The target is a bacterial NIPSNAP domain-containing protein.

Target sequence: MAMEFLRRTALTFAAALVFANVPQLAAASEQQPAVHQLRIYEIFDNNKQAFHERFRDHAMRIMAKYDFKIVAQWETRHEGRTEFVYLLQWPDRATLTDRWAKFMADQEWAAIKKRTAAQHGQLVGNIEDRVLTVQDYSPTQVFQ

Starting minibinder: QEEDEEDMTEEEVEKLAEEVMESGDFRKLVDRIGYNAKAIEAAIKYLQKSDNPKAQELLEYIMRQY

Predicted structure:
């Protein structure tokens, strides 16, 4: 009587353990390093207010539609020029390439750039674009 | 109708991309596609798949124009 009850209970526990031990798929998703992208825009003192308004009120919102993760944004002066600098984070280079393509081809963004060019002239001069590999000794590997 | 700016077919964009990669006149592509979202998309998709060594250079040029 007691032995048959214990055998059935043991089989039930053995089946539960089989489903609990599939950890390998979760570990595989953590292998790829984050990709960072640094953008440096020349902007112009005479119309930089229009640039900042466009970036704050339109570019950021449309970028978010395409899963851009903006880590931080700065303005600086460098060699007599005003620069707008921002840092992006991506899960990988393929995502960076795909989402940039979609953002650059966005119809609302295209219309906004056309309108602001007509109203204010050129808002952005030279652009530097640097894809960066996170180092494993960096205090921050992934931005939240 | 403004066919030159708004209604470039995907094939026409691809042919122009190959032309400018051969000539080195990258600005010609950007000037022709302008702010046309469909043409911009077609150019980028084509260049991402291209084996032409100039394709990466042209894609980087485009990334600095938009």
């Amino acid at each position: 009587m007691a032995m048959e009850f214990l055998r059935r209970t043991a089989l039930t526990f053995a089946a539960a353990l089989v489903f609990a031990n599939v950890p390998q798929l979760a570990a595989a998703s953590e292998q790829q390093p984050a990709v960072h992208q640094l953008r440096i825009y020349e902007i112009f003192d005479n119309n930089k207010q229009a640039f900042h308004e466009r970036f704050r009120d339109h570019a950021m919102r449309i970028m978010a539609k395409y899963d851009f993760k903006i880590v931080a944004q700065w303005e600086t002066r460098h060699e007599g020029r005003t620069e707008f600098v921002y840092l992006l984070q991506w899960p990988d280079r393929a995502t960076l390439t795909d989402r940039w393509a979609k953002f650059m081809a966005d119809q609302e963004w295209a219309a906004i750039k056309k309108r602001t060019a007509a109203q204010h002239g050129q808002l952005v001069g030279n652009i530097e674009d640097r894809v960066l590999t996170v180092q494993d000794y960096s205090p921050t590997q992934v931005f939240q | 109708q403004e066919e030159d700016e708004e209604d470039m077919t995907e094939e026409e964009v691809e042919k122009l991309a190959e032309e400018v990669m051969e000539s080195g006149d990258f600005r010609k592509l950007v000037d022709r596609i302008g702010y046309n979202a469909k043409a911009i998309e077609a150019a980028i998709k084509y260049l991402q798949k291209s084996d032409n060594p100039k394709a990466q250079e042209l894609l980087e040029y485009i990334m600095r124009q938009y």

Every structure and binding effect we discuss is a model's prediction, and none is an experimental finding.

## Design 1: position 41

We begin with E41Q, and the predicted binding is essentially unchanged from the baseline, our starting sequence. The binder's Glu41, in helix 4, rests against the target's Ala105, and glutamine does the same. An alanine offers no charge to pair with, which may be why losing the acid matters so little. We keep glutamate.

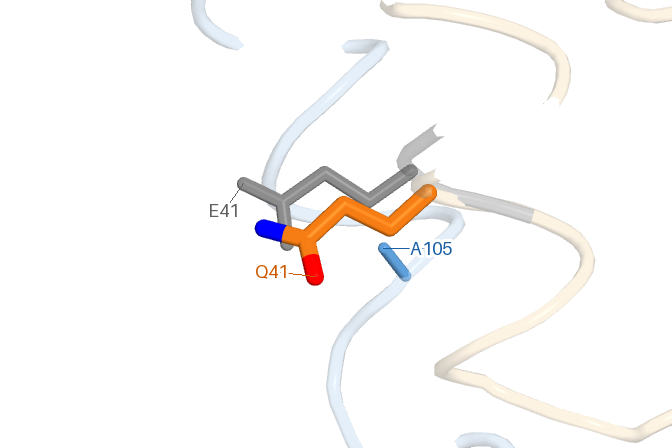
E41Q beside target Ala105, with the old side chain in gray, the new one in orange and the target in blue. Dashes in these pictures mark polar contacts in a single prediction; a bond that most other predictions lack is treated as absent in the text.

## Design 2: position 64

Grafting R64K onto the baseline leaves its predicted grip about the same. Arg64, in the binder's helix 5, lies against the target's Ile127. Lysine keeps that contact and also reaches Asp129, so one long, positive side chain seems to stand in for another. Arginine stays.

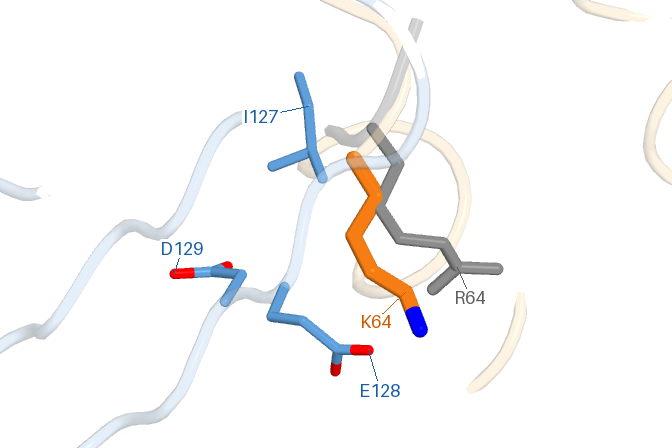
R64K with target Ile127, Glu128 and Asp129.

## Design 3: positions 35, 37 and 62

In silico, the affinity of the Y35R, A37E, I62P variant falls far below the baseline's. The model cannot place this binder reliably, so we have only the old contacts to go on. The binder's loop residue Tyr35 lies along target Lys113 and Lys114, which could repel an arginine. Its Ala37 meets target Ala105 and Gln107, and its Ile62 sits in helix 5, which proline could disrupt. We cannot single out a cause, and we keep none of the three.

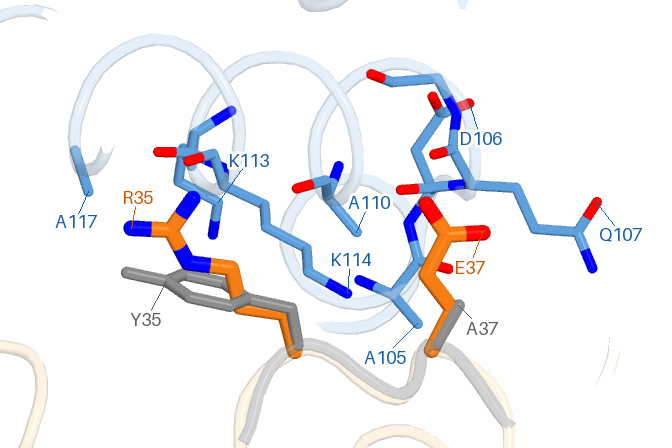
A37E and Y35R laid onto the earlier pose, near target Ala105, Gln107, Lys113 and Lys114.

## Design 4: position 64

Introduced into the binder, R64I severely compromises the predicted affinity, and no trustworthy binding arrangement emerges. You might expect isoleucine to suit the target's Ile127, but Asp129 is nearby too. Since arginine and lysine both serve, this site probably favors length, flexibility or positive charge. We drop the change.

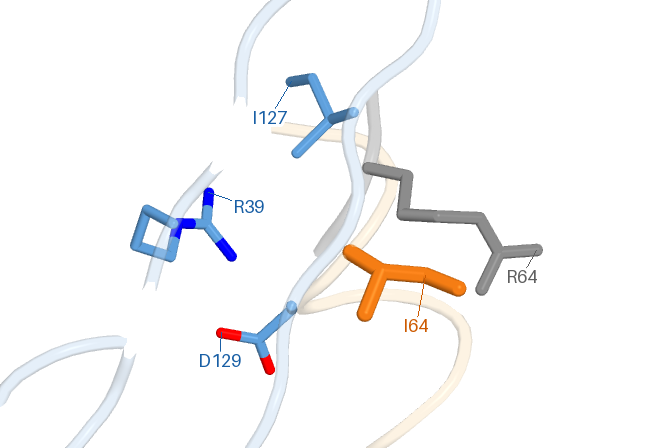
R64I with target Arg39, Ile127 and Asp129.

## Design 5: position 37

For A37H, the prediction is much stronger binding than the baseline. In the binder's helix 4, Ala37 touches target Ala105 and Gln107, whereas histidine settles against Gln107 alone. The binder's Tyr35 also gains target Ala117, while its Gln48 leaves Thr97. A polar ring plausibly suits the glutamine's amide, though such modest rearrangements hardly explain so large a gain. This becomes our baseline.

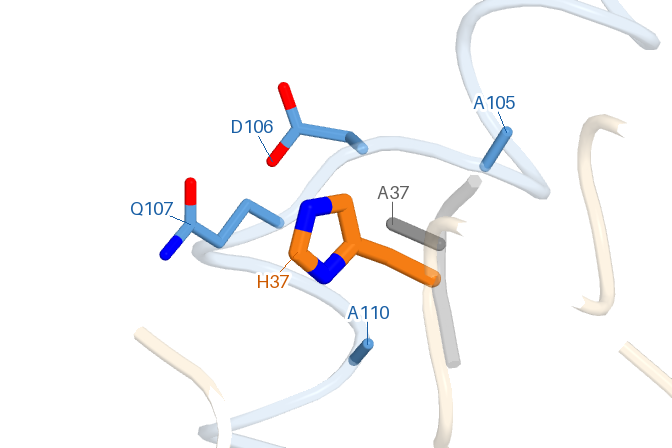
A37H with target Ala105, Asp106, Gln107 and Ala110.

## Design 6: positions 35, 37 and 40

Adding Y35W, H37V and I40L loosens the modelled grip. The binder's Trp35 keeps the two target lysines but misses Ala117, its Val37 trades Gln107 for Ala105, and its Leu40 holds Met104 but gives up Ala105. A new hydrogen bond from binder Gln48 to the backbone of target Ala94 apparently cannot compensate. Blame may be shared, and the baseline stands.

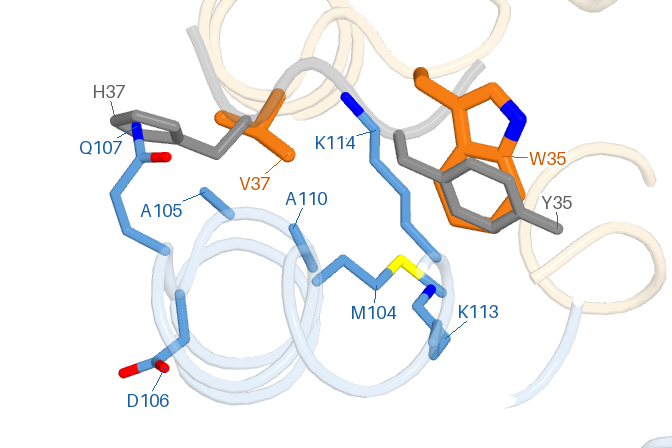
Y35W and H37V with target Ala105, Gln107, Lys113 and Lys114.

## Design 7: position 37

With H37G, computed affinity declines sharply relative to the baseline. Without the ring against target Gln107, the binder's Gly37 only grazes Ala105, and the whole binder sits differently. Its Tyr35 loses target Lys114 and Ala117, and its Ile40 loses Ala105. In this sequence, histidine seems to hold that end of the interface in place, so we retain it.

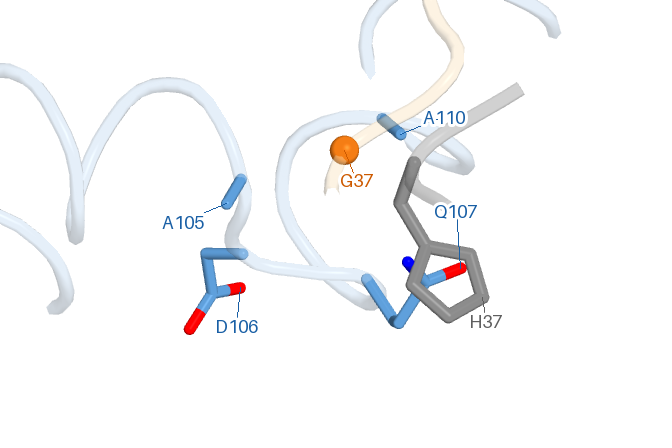
H37G with target Ala105, Asp106, Gln107 and Ala110.

## Design 8: position 35

Put Y35Q into the binder and the predicted affinity is badly compromised. Tyrosine spans the target's Lys113, Lys114 and Ala117, while with glutamine the model finds no convincing placement. An aromatic ring can lie along the hydrocarbon stems of lysines, a surface that glutamine probably cannot supply. Tyrosine stays.

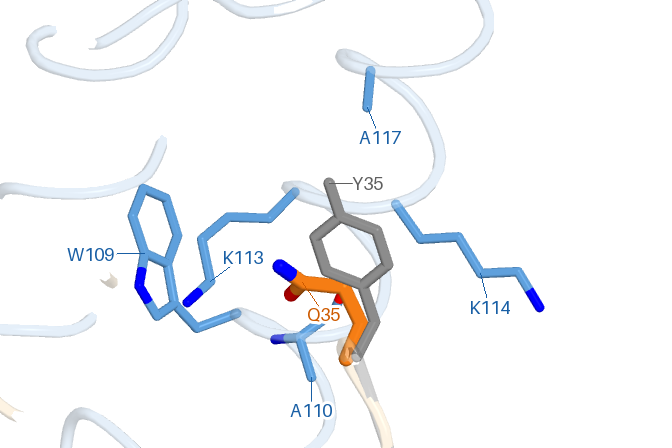
Y35Q laid onto the earlier pose, near target Lys113, Lys114 and Ala117.

## Design 9: positions 35, 37 and 41

For Y35T, H37L and E41M together, the call is weaker predicted binding. The binder slides: its Thr35 leaves the lysine patch to touch target Ala105 and hydrogen-bond to Gln107. Its Leu37 moves onto target Ala101, Lys102 and Ala105, and its Met41 onto Ala101. The new contacts seem a poor trade for the original alignment, and we carry nothing forward.

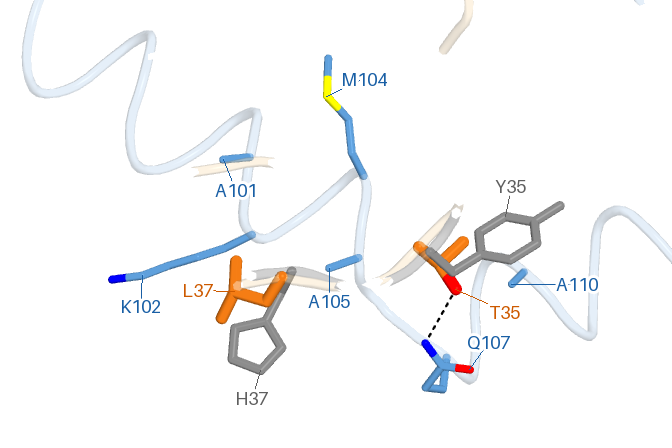
Y35T and H37L, with the old binder laid onto the new pose, near target Ala101, Lys102, Ala105 and Gln107.

## Design 10: position 5

Grafting on E5D leaves the expected grip about where it was. Neither acid at this position in the binder's helix 1 makes a lasting contact with the target, and the charge is conserved. The baseline is unchanged.

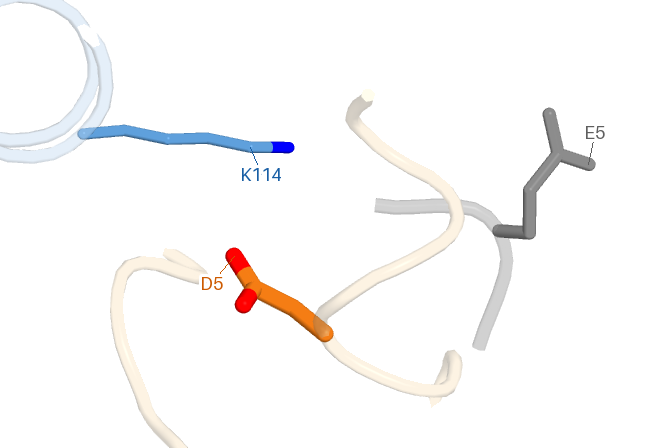
E5D, with the old binder laid onto the new pose, and target Lys114.

## Design 11: positions 5, 48 and 66

In silico, the E5D, Q48R, Y66D variant improves on the baseline's affinity. In binder helix 4, Gln48 only brushes target Thr97 and Ala101, but arginine forms a salt bridge with Asp98. At the binder's tip, Tyr66 leans on target Met104. Asp66 instead forms a salt bridge with Arg54, makes a backbone hydrogen bond with Lys113 and touches Val124.

The binder's Asp5 still has no stable partner. The new charge pairs are the likely explanation, though neither change is tested alone. All three enter the baseline.

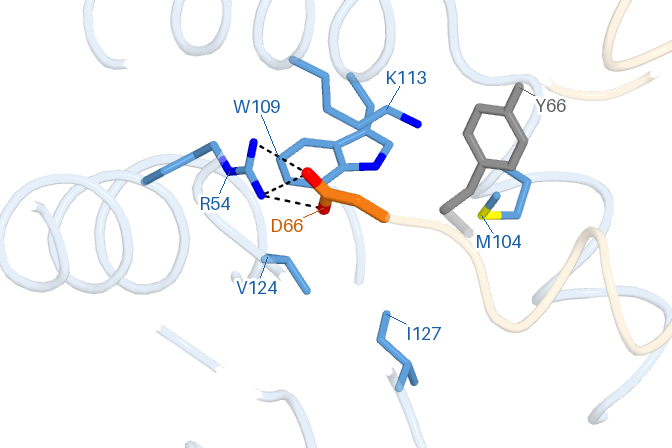
Y66D with target Arg54, Met104, Lys113 and Val124.

## Design 12: position 37

Introduced into this baseline, H37G improves the predicted affinity. The ring's contact with target Gln107 gives way to backbone hydrogen bonds from the binder's Gly37 and Lys38 to that same residue. Binder Ile44 gains target Met104 and Ala105, although Ile40 lets go of Met104.

Recall that this change was very costly in design 7. Perhaps the newly added charges now steady the binder, letting glycine bring the backbone close without the interface slipping. We adopt Gly37.

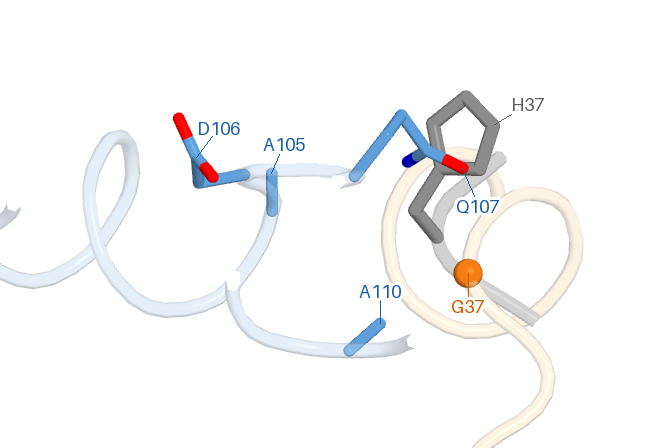
H37G with target Ala105, Asp106, Gln107 and Ala110.

## Design 13: position 64

We return to R64K, and predicted binding matches the baseline. The binder's Arg64 now lies against target Asp129, and lysine does likewise. Either positive side chain seems comfortable beside this acid, so arginine remains.

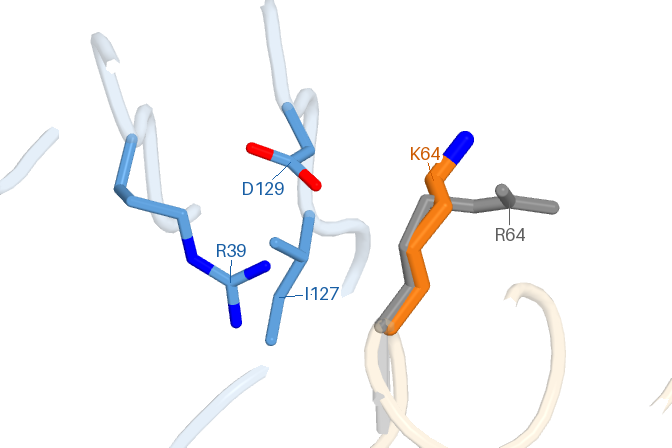
R64K with target Arg39, Ile127 and Asp129.

## Design 14: position 48

Placing R48E on the baseline leaves its modelled grip roughly unchanged. Arginine touches target Ala101 and pairs with Asp98, whereas glutamate puts a like charge beside that aspartate. The contacts do not explain this tolerance. It suggests that the salt bridge is dispensable and that Y66D may matter more in design 11. We keep Arg48.

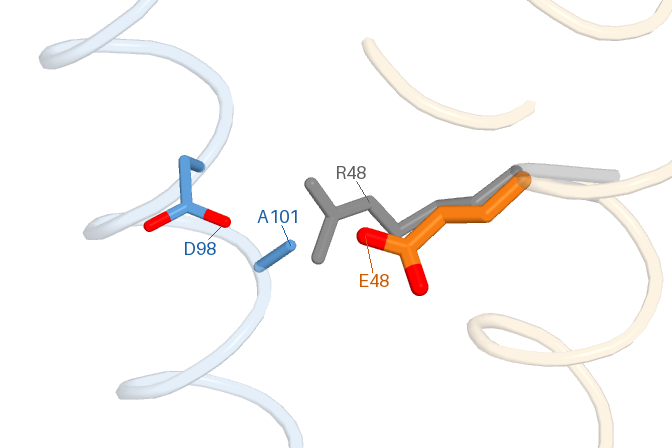
R48E with target Asp98 and Ala101.

## Design 15: positions 5, 63 and 64

The D5Y, M63L, R64K variant declines in computed affinity. In helix 5, binder Leu63 keeps methionine's contacts with target Trp100 and Ala101 and its backbone hydrogen bond to Arg39, and adds Met104. But binder Ile44 loses target Met104 and Ala105. Binder Tyr5 just skims target Lys114, and Lys64 stays on Asp129.

Since R64K alone is neutral, suspicion falls on the other two changes, perhaps on branched leucine disturbing the packing. We keep none.

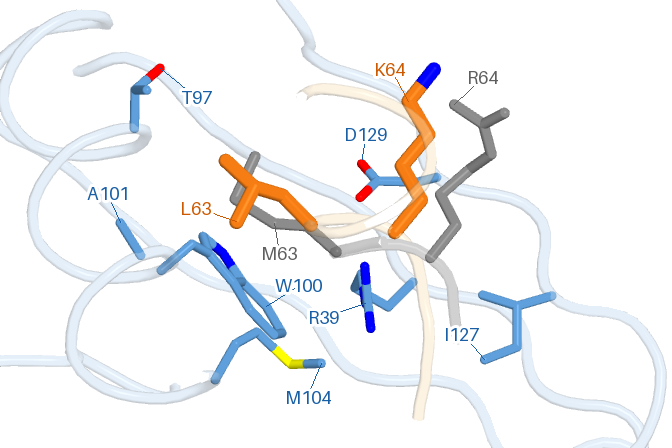
M63L and R64K with target Arg39, Trp100, Met104 and Asp129.

## Design 16: position 62

Built into the binder, I62V compromises the predicted affinity. Both side chains make only glancing contact with target Met104. Next door, however, binder Met63 gains Met104 and loses its backbone hydrogen bond to target Arg39. Isoleucine may therefore help position helix 5, and it stays.

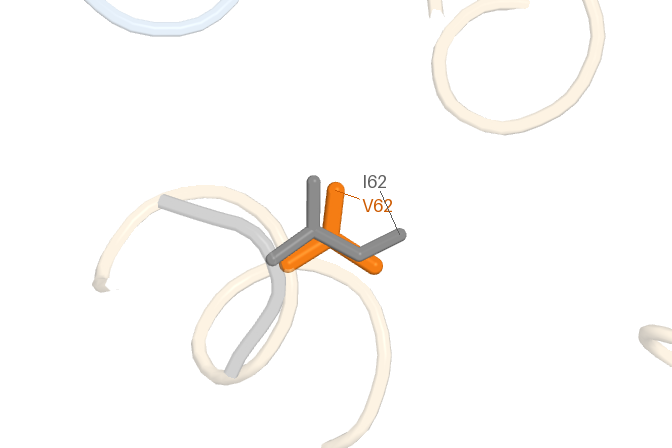
I62V, with no target residue close enough to be drawn.

## Design 17: position 37

For G37L, the prediction is far weaker binding. Leucine lies against target Ala101, Lys102 and Ala105, as in design 9, and the binder is again displaced. Its residues 37 and 38 lose their backbone hydrogen bonds to target Gln107, and its Tyr35 leaves Lys114 and Ala117 for Gln107 and Ala110. The bulky, oily side chain appears to pull the interface out of register. We keep glycine.

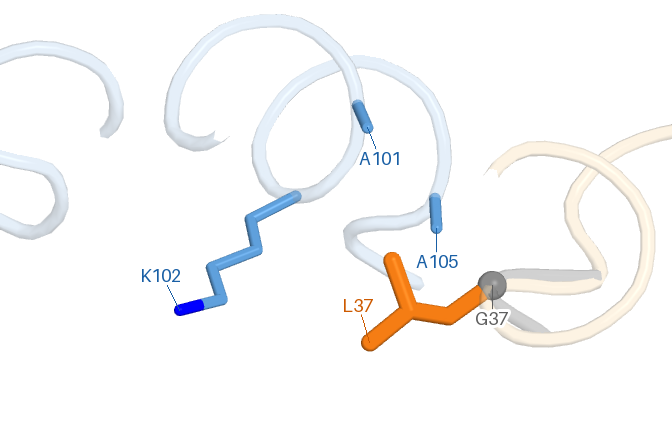
G37L, with the old binder laid onto the new pose, near target Ala101, Lys102 and Ala105.

## Design 18: positions 37, 38 and 63

Grafting on G37N, K38E and M63N greatly loosens the predicted grip. Binder Asn37 still touches target Gln107, but both backbone hydrogen bonds disappear, and Glu38 finds no consistent partner. Binder Asn63, short and polar, only skirts target Trp100 and Ala101 and loses the bond to Arg39. Two regions suffer at once, so we cannot divide the blame. The baseline holds.

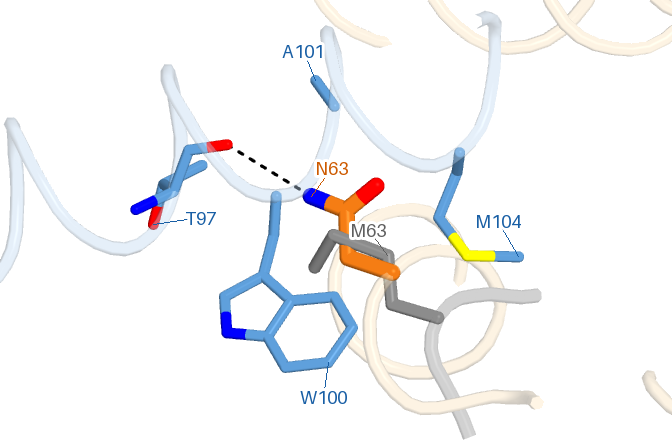
M63N with target Thr97, Trp100, Ala101 and Met104.

## Design 19: position 35

In silico, Y35K drops affinity far below the baseline's. Lysine abandons the tyrosine's patch of target Lys113, Lys114 and Ala117 for Ala110. The binder moves, and its Gly37 and Lys38 lose their bonds to target Gln107. Charge repulsion may contribute, but neutral glutamine also fares poorly, so the missing ring is the likelier common cause. We keep tyrosine.

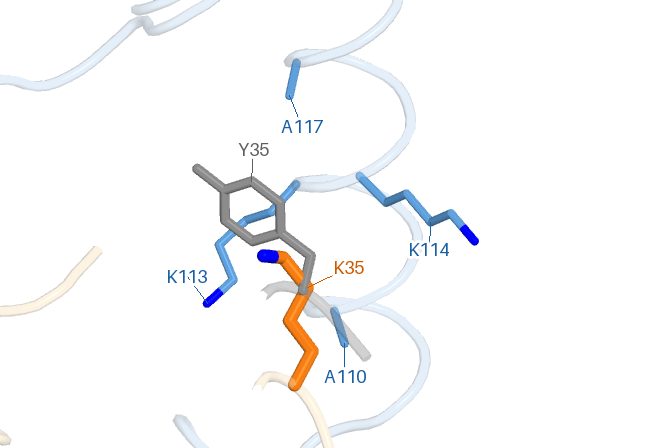
Y35K with target Ala110, Lys113, Lys114 and Ala117.

## What this target wants

The best overall is design 12, which differs from the start by E5D, A37G, Q48R and Y66D. It is predicted to bind far better than the start, and the model is confident in its interface.

Final sequence: QEEDDEDMTEEEVEKLAEEVMESGDFRKLVDRIGYNGKAIEAAIKYLRKSDNPKAQELLEYIMRQD

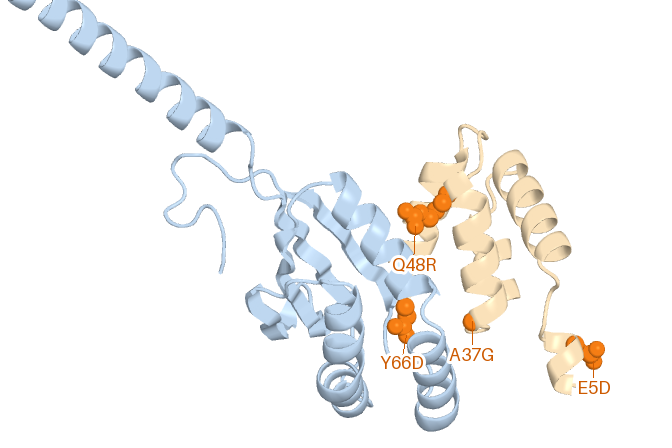
The final complex, with the target in pale blue, the binder in pale orange and side chains that differ from the start as orange spheres.

The predictions favor tyrosine at binder position 35, lying across target Lys113, Lys114 and Ala117. At binder position 37 they favor engaging target Gln107, through histidine in the earlier sequence or through glycine's backbone once the changes of design 11 are present. In the middle, binder Ile44 and Met63 supply hydrophobic cover for target Trp100, Ala101, Met104 and Ala105, with Ile62 apparently supporting the backbone bond to Arg39.

Toward the binder's end, the predictions favor arginine or lysine at 64, beside target Asp129, and probably an acid at 66, facing Arg54. Binder positions 41 and 48 tolerate the polar alternatives tried singly. What the predictions advise against is losing the ring at 35, placing leucine at 37, shortening Ile62, putting isoleucine at 64, or assuming that a change behaves the same way on every baseline.